The target is a GTPase from a bacterium of the Thermodesulfobacteriota; the sequence shown may be just one of its domains. The binder is a nanobody, a single antibody domain that reaches its target mainly through three loops, CDR1, CDR2 and CDR3. Every effect described here comes from computer-predicted structures judged at the binding interface; nothing is measured.

Target: MFKAILQEIVDQTPGATSIVLMGCDGIAVDSVFRQGTAAEETQAITVEFAAVVKELMHTTQLLSAGALKEVMVKCEQLTIVVEMLSEEYFVALLFDDEANIGKGRYLLRRDAHKLKKELE
Starting binder: QVQLQESGGGLVQPGGSLRLSCAASGDIFEIDYMGWYRQAPGHQRELVAVKFSDGDAYYTESVKGRFTISRDNARKMVYLQMNSLKPEDTAVYYCNAEILLRSSRSGDYYDYWGQGTQVTVSS

Predicted structure:
Amino acid sequence: MFKAILQEIVDQTPGATSIVLMGCDGIAVDSVFRQGTAAEETQAITVEFAAVVKELMHTTQLLSAGALKEVMVKCEQLTIVVEMLSEEYFVALLFDDEANIGKGRYLLRRDAHKLKKELE
Amino acid sequence: QVQLQESGGGLVQPGGSLRLSCAASGDIFEIDYMGWYRQAPGHQRELVAVKFSDGDAYYTESVKGRFTISRDNARKMVYLQMNSLKPEDTAVYYCNAEILLRSSRSGDYYDYWGQGTQVTVSS
């Protein structure tokens, strides 16, 4: 269910290395890693990243800015795009090549309702 | 139920312009995104542009700077202004929308498609 949706997003997004559906509590629901990706290391990093997402959610509440919708972190060697699914879940798409970030972002938004439905 | 009706296709010379329109009607509570896909003979259907309800948009790389998508949420319309048309833009263009029905009990959104409108760019 989740695996197939996540796999399609990675397959359609050249430059994406992995995608993780995660609870804001740091518990991964499902993930897909492109061959050659250090899966255990990536998963550990995304657990740490869940805490950052929670802090961003808290900050947006303090600012009265409404619900957090998306996060993008661009680094020299890695880009992470996060689409919030709810107050409890998000999906993160990781890239080692920035050429197709826009396509990845679109696919996350397009498929968000499918992922939300499966979490219910 | 739900209908998506395209209009505005036709024959145009290279460098010319066309404006596509799509109207959504029927048992509609909410539309998340509306957009356009296209399909040339012998090719897979591909995304052209999409407009989300919050105003965000995405364009496939080959049309950036030439095409502009716009949306009228109140009238449930999406438009595609296509400028600087090239022969490789020749295709059937399909309107696509993700819609929550008024009658929905589950809150599920579904994808709907129009019948398509032909765009031909030739000298």
């Amino acid at each position: 269910m989740f695996k197939a949706i996540l796999q399609e997003i990675v397959d359609q997004t050249p430059g994406a290395t992995s995608i993780v559906l995660m609870g804001c509590d740091g518990i991964a629901v499902d993930s897909v890693f492109r061959q050659g990706t250090a899966a255990e290391e990536t998963q550990a990093i995304t657990v740490e990243f869940a805490a950052v997402v929670k802090e961003l959610m808290h900050t947006t509440q303090l600012l009265s800015a409404g619900a957090l919708k998306e996060v993008m972190v661009k680094c020299e060697q890695l880009t992470i795009v996060v689409e919030m699914l709810s107050e409890e879940y998000f999906v993160a798409l990781l890239f080692d090549d920035e050429a197709n970030i826009g396509k990845g972002r679109y696919l996350l938004r397009r498929d968000a309702h499918k992922l939300k439905k499966e979490l219910e | 139920q739900v209908q998506l009706q395209e209009s505005g296709g036709g024959l145009v010379q290279p460098g010319g312009s066309l404006r596509l329109s799509c109207a959504a009607s029927g048992d509609i509570f909410e539309i998340d995104y509306m957009g356009w896909y296209r399909q040339a003979p012998g090719h897979q259907r591909e995304l052209v542009a999409v407009k989300f309800s919050d105003g965000d948009a995405y364009y496939t790389e080959s049309v950036k700077g030439r095409f502009t998508i716009s949306r009228d949420n109140a009238r449930k319309m999406v438009y595609l202004q296509m400028n600087s048309l090239k022969p490789e833009d020749t295709a059937v263009y399909y309107c696509n929308a993700e819609i929550l029905l008024r009658s929905s009990r589950s809150g599920d959104y579904y994808d709907y498609w129009g019948q398509g409108t032909q765009v031909t760019v030739s000298s």

Residues are numbered sequentially along each chain, not by an antibody scheme. The site on the target is mostly helical and rich in positive charge: Lys103, Arg105, Arg109, Arg110, Lys114 and Lys117 lie there, with Gly102, Tyr106 and His113 among them and Lys69 on a nearby loop. In the starting model, the binder's CDR1 meets His113 and Arg110, its CDR2 covers the stretch from Gly102 to Arg109, and its CDR3 reaches His113 and Lys117.

Trial 1. In CDR2, Phe52 lies against the target's Tyr106 and Arg109, while Asp56 forms salt bridges with Arg105 and Arg109 but sits near the like-charged Glu70. If we put methionine in place of Phe52 and glutamate in place of Asp56, do we lose affinity?

Prediction: No, affinity is roughly kept, and the running best stays the starting design. Met52 keeps both of Phe52's contacts, and Glu56 keeps only the Arg105 bridge. The pose shifts: binder Asp32 gains a salt bridge with Arg109 while Asp54 loses its bridges to Lys69 and Arg109. The gains and losses plausibly offset each other.

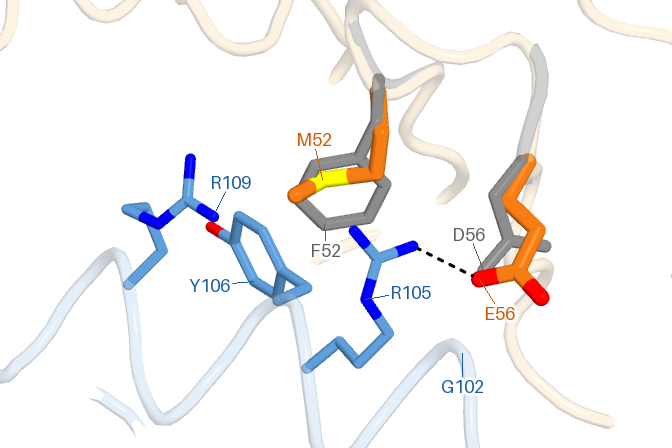
Methionine in place of Phe52 and glutamate in place of Asp56, near target Arg105, Tyr106 and Arg109; old side chains are gray, new ones orange and target residues blue, with the old binder laid onto the new pose. These views use one predicted model apiece and draw its polar contacts as dashes; the discussion ignores those that don't recur across predictions.

Trial 2. Asp56 again has its salt bridges with Arg105 and Arg109, and Tyr58, also in CDR2, rests on Gly102, Lys103 and Tyr106. Would it be possible for you to tell me how binding shifts, if at all, with glutamine in place of Asp56 and histidine in place of Tyr58?

Prediction: It shifts downward, and the running best is unchanged. The variant's pose is too uncertain to read new contacts. Glutamine carries no charge to pair with the arginines, which may contribute, but the two substitutions can't be separated.

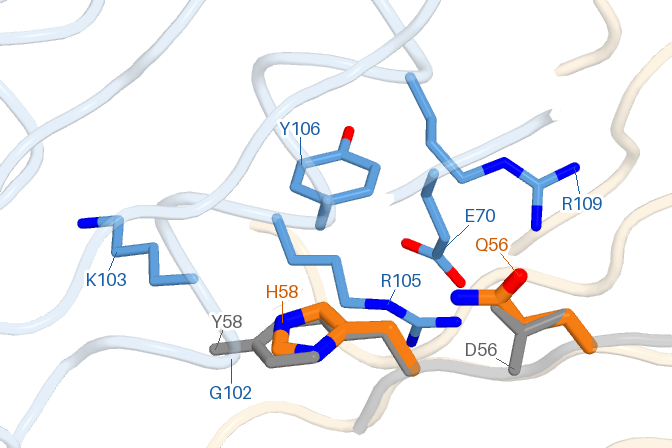
Glutamine in place of Asp56 and histidine in place of Tyr58, laid onto the earlier design's pose, near target Arg105, Tyr106 and Arg109.

Trial 3. Asp54 in CDR2 makes salt bridges with the target's Lys69 and Arg109. If you can, please tell me: with glutamate in place of Asp54, does the binder become less sticky toward the target?

Prediction: Yes, less sticky; the running best stands. No reliable pose shows where Glu54 goes. Since the charge is the same, the longer side chain is probably what fits poorly.

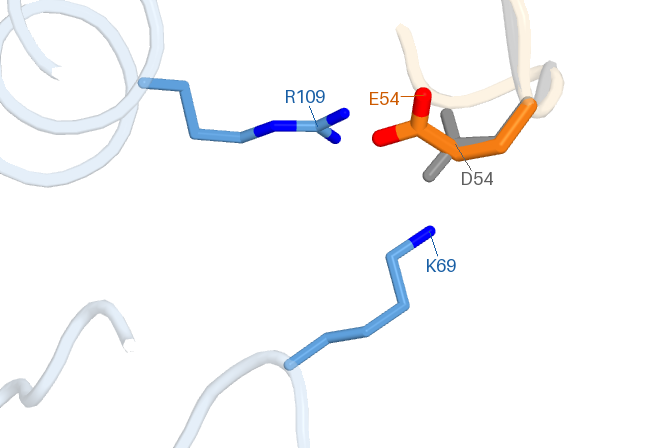
Glutamate in place of Asp54, laid onto the earlier design's pose, near target Lys69 and Arg109.

Trial 4. Asp56 is still paired with Arg105 and Arg109. What happens to affinity for the target when asparagine in place of Asp56 is introduced into the binder?

Prediction: Affinity falls, and the substitution is dropped. The new contacts can't be modelled with confidence, but asparagine is close to aspartate in size and lacks its charge, so losing the salt bridges is the likely cause.

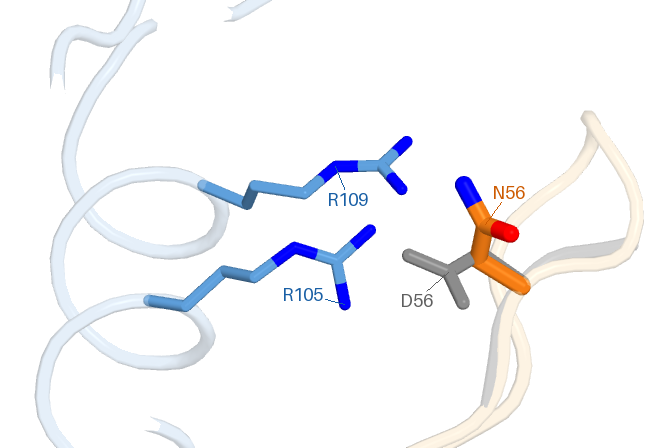
Asparagine in place of Asp56, laid onto the earlier design's pose, near target Arg105 and Arg109.

Trial 5. Ser53 in CDR2 has no steady contact with the target; its neighbor Asp56 has the two arginine salt bridges. Does isoleucine in place of Ser53 together with tryptophan in place of Asp56 improve binding, or is it a liability?

Prediction: It improves binding by a large margin, and both substitutions are carried forward. Trp56 lies across Arg105, Tyr106 and Arg109, while Ile53 still touches nothing steadily. The gain comes even though Asp54 loses its bridge to Lys69 and Asp108 its bridge to Lys117. A broad aromatic surface over the arginines and tyrosine may outweigh those charges, though this pair alone can't assign the credit.

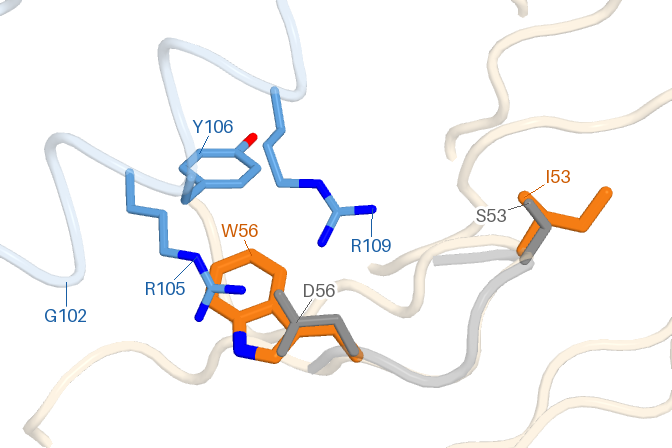
Isoleucine in place of Ser53 and tryptophan in place of Asp56, near target Arg105, Tyr106 and Arg109.

Trial 6. In the running best, Asp32 of CDR1 hydrogen-bonds to the target's His113, and Trp56 covers Arg105, Tyr106 and Arg109. Tell me whether asparagine in place of Asp32 with aspartate in place of Trp56 affects how the binder binds the target.

Prediction: It seems to: binding weakens greatly, and neither substitution is kept. The model doesn't settle on a trustworthy pose. One substitution removes a negative charge and the other an aromatic surface; either could be responsible.

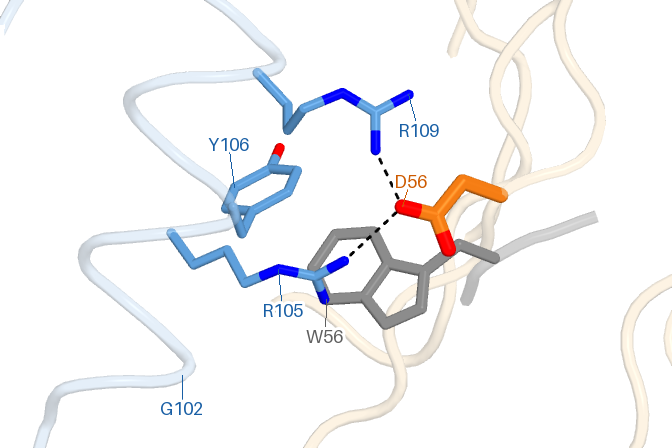
Aspartate in place of Trp56, near target Arg105, Tyr106 and Arg109.

Trial 7. In CDR3, Asp108 rests on the target's Lys117 but sits near the like-charged Glu120, and Asp111 forms a salt bridge with Lys114. If we put tryptophan in place of Asp108 and asparagine in place of Asp111, do we lose affinity?

Prediction: Yes, affinity falls steeply, and the running best remains. The new contacts are unclear. Both substitutions remove negative charge facing lysines, a likely cost that can't be divided between them.

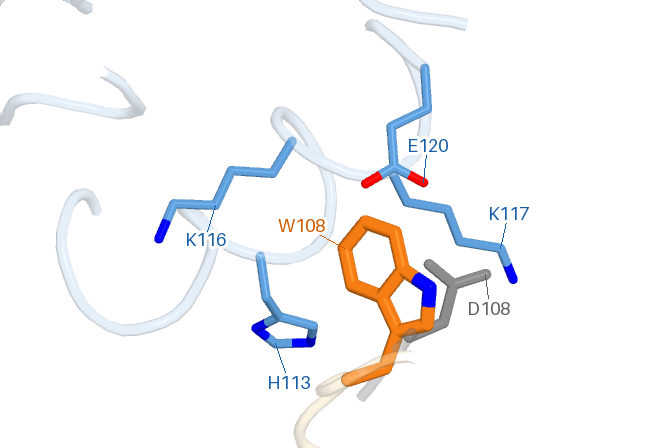
Tryptophan in place of Asp108, near target His113, Lys117 and Glu120.

Trial 8. Asp32 hydrogen-bonds to His113, and Tyr58 packs against Gly102, Lys103 and Tyr106. Would it be possible for you to tell me how binding shifts, if at all, with glutamate in place of Asp32 and lysine in place of Tyr58?

Prediction: It shifts sharply downward, and both are set aside. The pose is unresolved. Lysine brings positive charge toward the target's Lys103, a plausible source of repulsion, but the pair leaves the blame open.

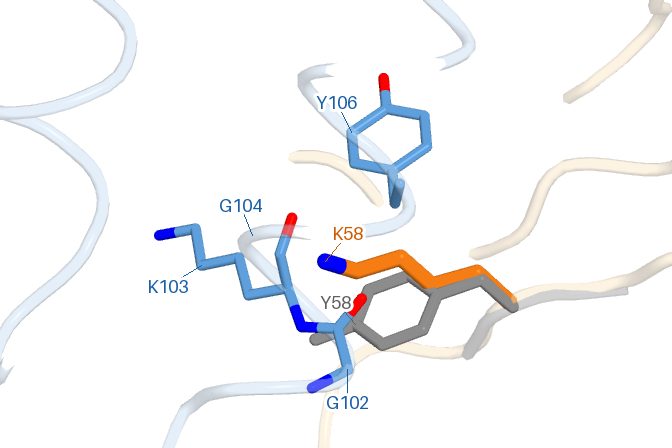
Lysine in place of Tyr58, laid onto the earlier design's pose, near target Gly102, Lys103 and Tyr106.

Trial 9. The same two residues, with the same contacts, are replaced again. If you can, please tell me: with glutamate in place of Asp32 and tryptophan in place of Tyr58, does the binder become less sticky toward the target?

Prediction: Yes, much less sticky, so the running best holds. Again no dependable contacts emerge. Tryptophan is aromatic like tyrosine but bulkier, so size may be the problem if position 58 is at fault.

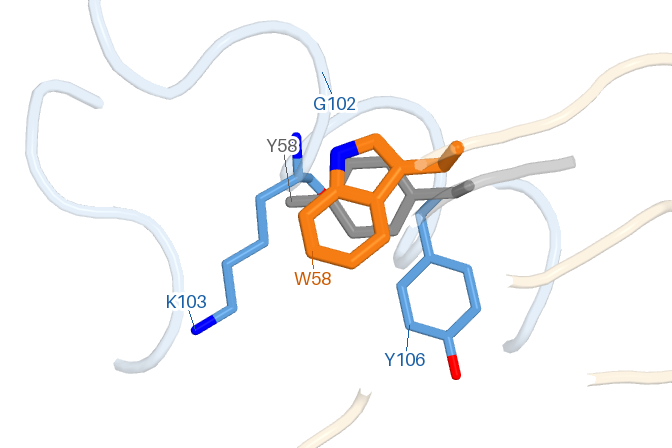
Tryptophan in place of Tyr58, near target Gly102, Lys103 and Tyr106.

Trial 10. Asp108 still rests on Lys117, with Glu120 nearby. What happens to affinity for the target when valine in place of Asp108 is introduced into the binder?

Prediction: Affinity falls, and Asp108 stays. Val108 makes no steady contact, and the neighboring Tyr110 loses its hydrogen bond to Lys117. An uncharged side chain probably suits this lysine less well than an acidic one.

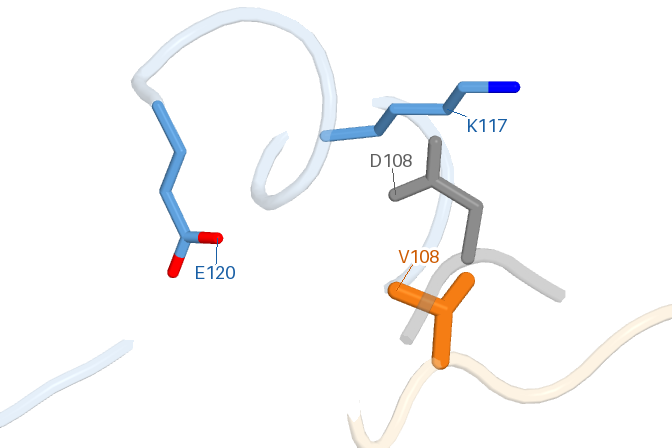
Valine in place of Asp108, near target Lys117 and Glu120.

Trial 11. Asp32 hydrogen-bonds to His113. Does tyrosine in place of Asp32 improve binding, or is it a liability?

Prediction: It's a liability, and the running best is untouched. Tyr32 packs against Arg109, Arg110 and His113 and hydrogen-bonds to the backbone of Arg109, yet Tyr110 loses its bond to Lys117. More contact at position 32 doesn't help here, perhaps because the negative charge is gone.

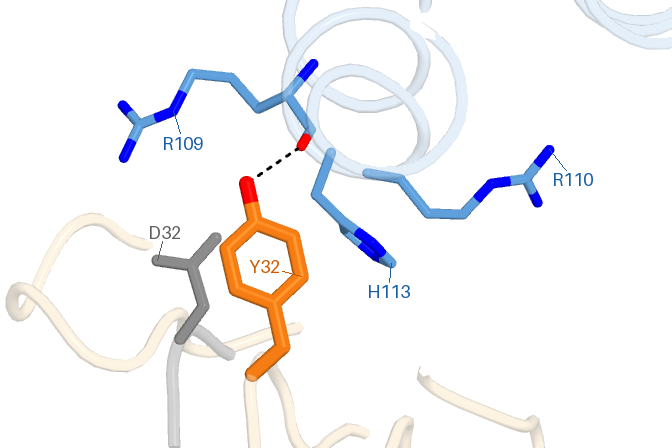
Tyrosine in place of Asp32, near target Arg109, Arg110 and His113.

Trial 12. Val50 in CDR2 packs against the target's Tyr106, and Tyr110 in CDR3 hydrogen-bonds to Lys117. Tell me whether isoleucine in place of Val50 with arginine in place of Tyr110 affects how the binder binds the target.

Prediction: It seems to: binding improves, and both substitutions join the running best. Ile50 still packs on Tyr106. Arg110 sits near the like-charged Lys117, which looks unfavorable, but Asp108 regains its salt bridge with Lys117 and Glu98 gains a hydrogen bond to His113. The separate contributions are unknown.

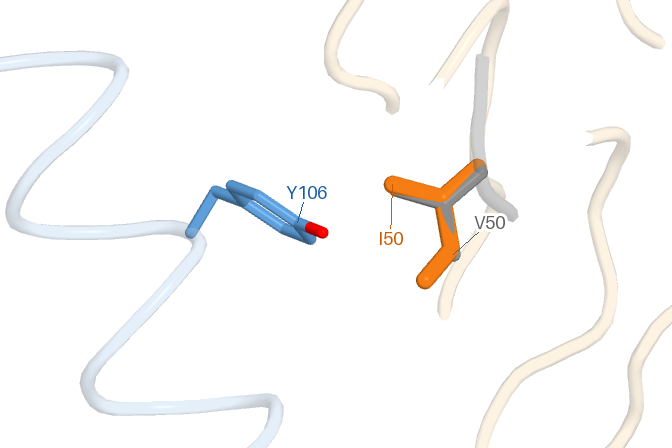
Isoleucine in place of Val50, near target Tyr106.

Trial 13. Trp56 lies on Arg105, Tyr106 and Arg109. If we put aspartate in place of Trp56, with nothing else changed, do we lose affinity?

Prediction: Yes, a great deal, so Trp56 stays. Asp56 makes a salt bridge with Arg105 only. Asp32 and Asp54 pick up arginine bridges, but Asp32 and Glu98 lose their hydrogen bonds to His113. This isolates position 56: the tryptophan matters greatly in this design, probably through its broad aromatic surface.

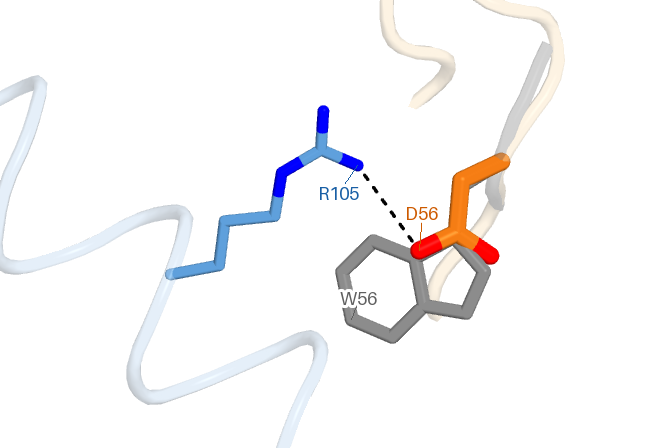
Aspartate in place of Trp56, with the old binder laid onto the new pose, near target Arg105.

Trial 14. Asp32 hydrogen-bonds to and packs against His113, and Phe52 packs against Arg109. Would it be possible for you to tell me how binding shifts, if at all, with arginine in place of Asp32 and leucine in place of Phe52?

Prediction: It shifts far downward, and neither is adopted. The contacts can't be read reliably. Arginine puts positive charge against an already positive surface, a likely penalty, though the lost aromatic ring may also matter.

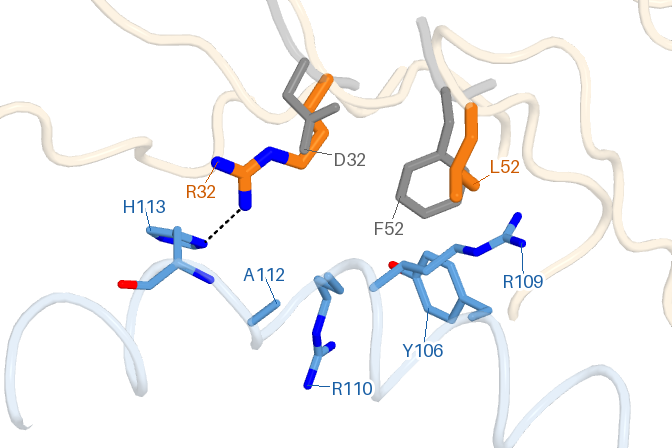
Arginine in place of Asp32 and leucine in place of Phe52, near target Arg109, Arg110 and His113.

Trial 15. Asp32 again bonds to and packs against His113. If you can, please tell me: with glutamate in place of Asp32, alone, does the binder become less sticky toward the target?

Prediction: No, it becomes stickier, and Glu32 enters the running best. It packs on His113 but loses the hydrogen bond, so the contacts don't explain the gain. It does keep the negative charge.

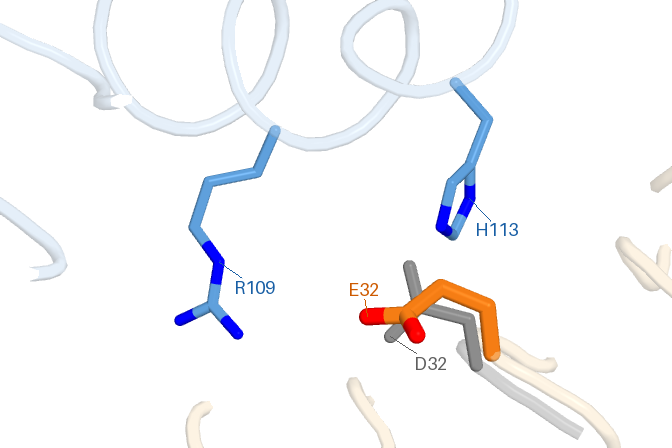
Glutamate in place of Asp32, near target Arg109 and His113.

Trial 16. Ile50 packs on Tyr106, and Asp111 bridges to Lys114. What happens to affinity for the target when alanine in place of Ile50 and asparagine in place of Asp111 are introduced into the binder?

Prediction: Affinity falls severely, and both are rejected. Ala50 still touches Tyr106, but Asn111 has no steady contact, and Glu98 loses its hydrogen bond to His113. The missing charge pair and the smaller side chain are both candidates.

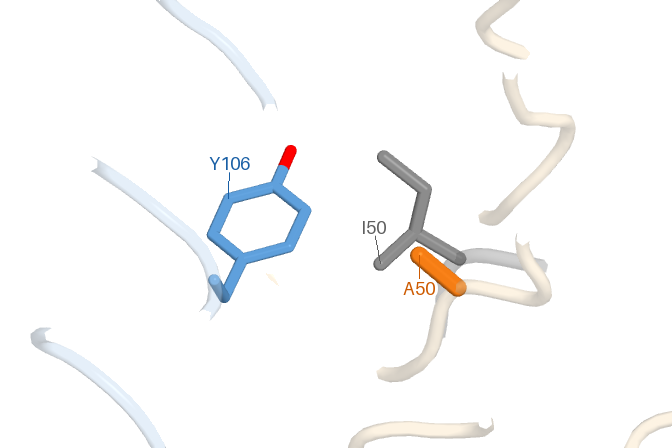
Alanine in place of Ile50, near target Tyr106.

Trial 17. Tyr33 in CDR1 packs on Arg110, and Trp56 covers Arg105, Tyr106 and Arg109. Does threonine in place of Tyr33 with tyrosine in place of Trp56 improve binding, or is it a liability?

Prediction: It's a serious liability, and the running best is retained. No firm pose is available. Both substitutions shrink the aromatic surface, which may be the common cause.

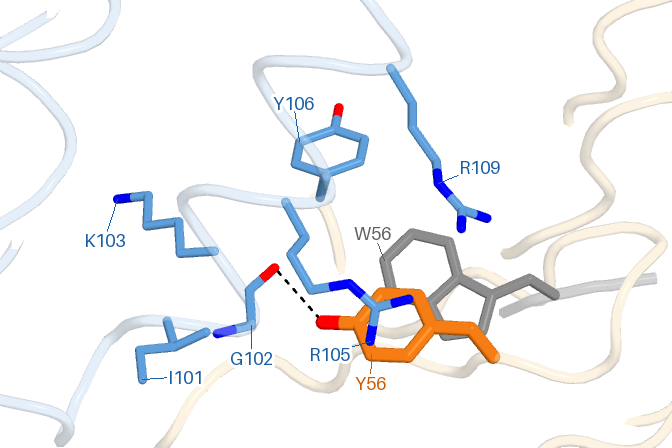
Tyrosine in place of Trp56, near target Arg105, Tyr106 and Arg109.

Trial 18. Tyr33 packs on Arg110, and Ile50 packs on Tyr106. Tell me whether phenylalanine in place of Tyr33 with leucine in place of Ile50 affects how the binder binds the target.

Prediction: It seems to: binding weakens drastically, and neither is kept. Phe33 and Leu50 keep the old contacts, and Tyr37 even gains a hydrogen bond to Arg110, so the contacts don't explain the drop.

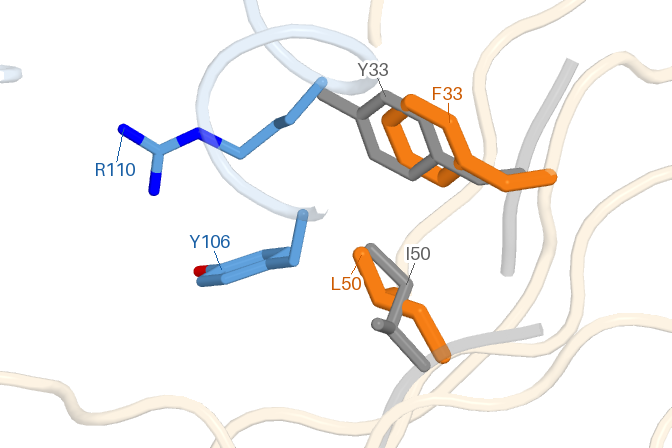
Phenylalanine in place of Tyr33 and leucine in place of Ile50, near target Tyr106 and Arg110.

The overall best is therefore the design from Trial 15, with Glu32, Ile50, Ile53, Trp56 and Arg110, predicted to bind far better than the start.

Final binder: QVQLQESGGGLVQPGGSLRLSCAASGDIFEIEYMGWYRQAPGHQRELVAIKFIDGWAYYTESVKGRFTISRDNARKMVYLQMNSLKPEDTAVYYCNAEILLRSSRSGDYRDYWGQGTQVTVSS

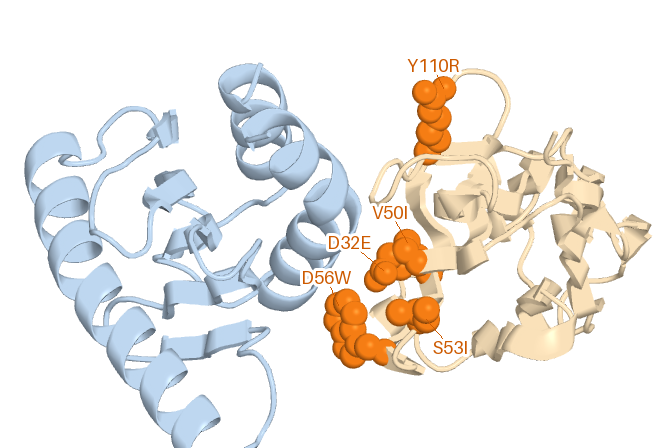
The whole final complex, with the target pale blue, the binder pale orange and the side chains that differ from the start shown as orange spheres.

What does this target want from a binder? The predictions favor aromatic surface and well-placed negative charge against a basic helical face. Position 56 is the clearest case: tryptophan over Arg105, Tyr106 and Arg109 is strongly favored, and returning to aspartate costs a great deal. Position 32 favors an acid, glutamate over aspartate; tyrosine is worse, and asparagine and arginine appear only in failing pairs. Position 54 favors aspartate, not the longer glutamate, and position 108 favors aspartate over valine, facing Lys117.

Other lessons are less certain because substitutions came together. Tyr58 looks worth keeping, since histidine, lysine and tryptophan each appear in weakened pairs; glutamate at 32 helps when tried alone, though in a later design. Tyr33 and Asp111 also look best left alone. Isoleucine suits position 50 so far, facing Tyr106, while the parts played by Ile53 and Arg110 remain unresolved. The main things to avoid are removing acids that face the lysines, adding positive charge at 32 or 58, and trimming the aromatic cover at 56.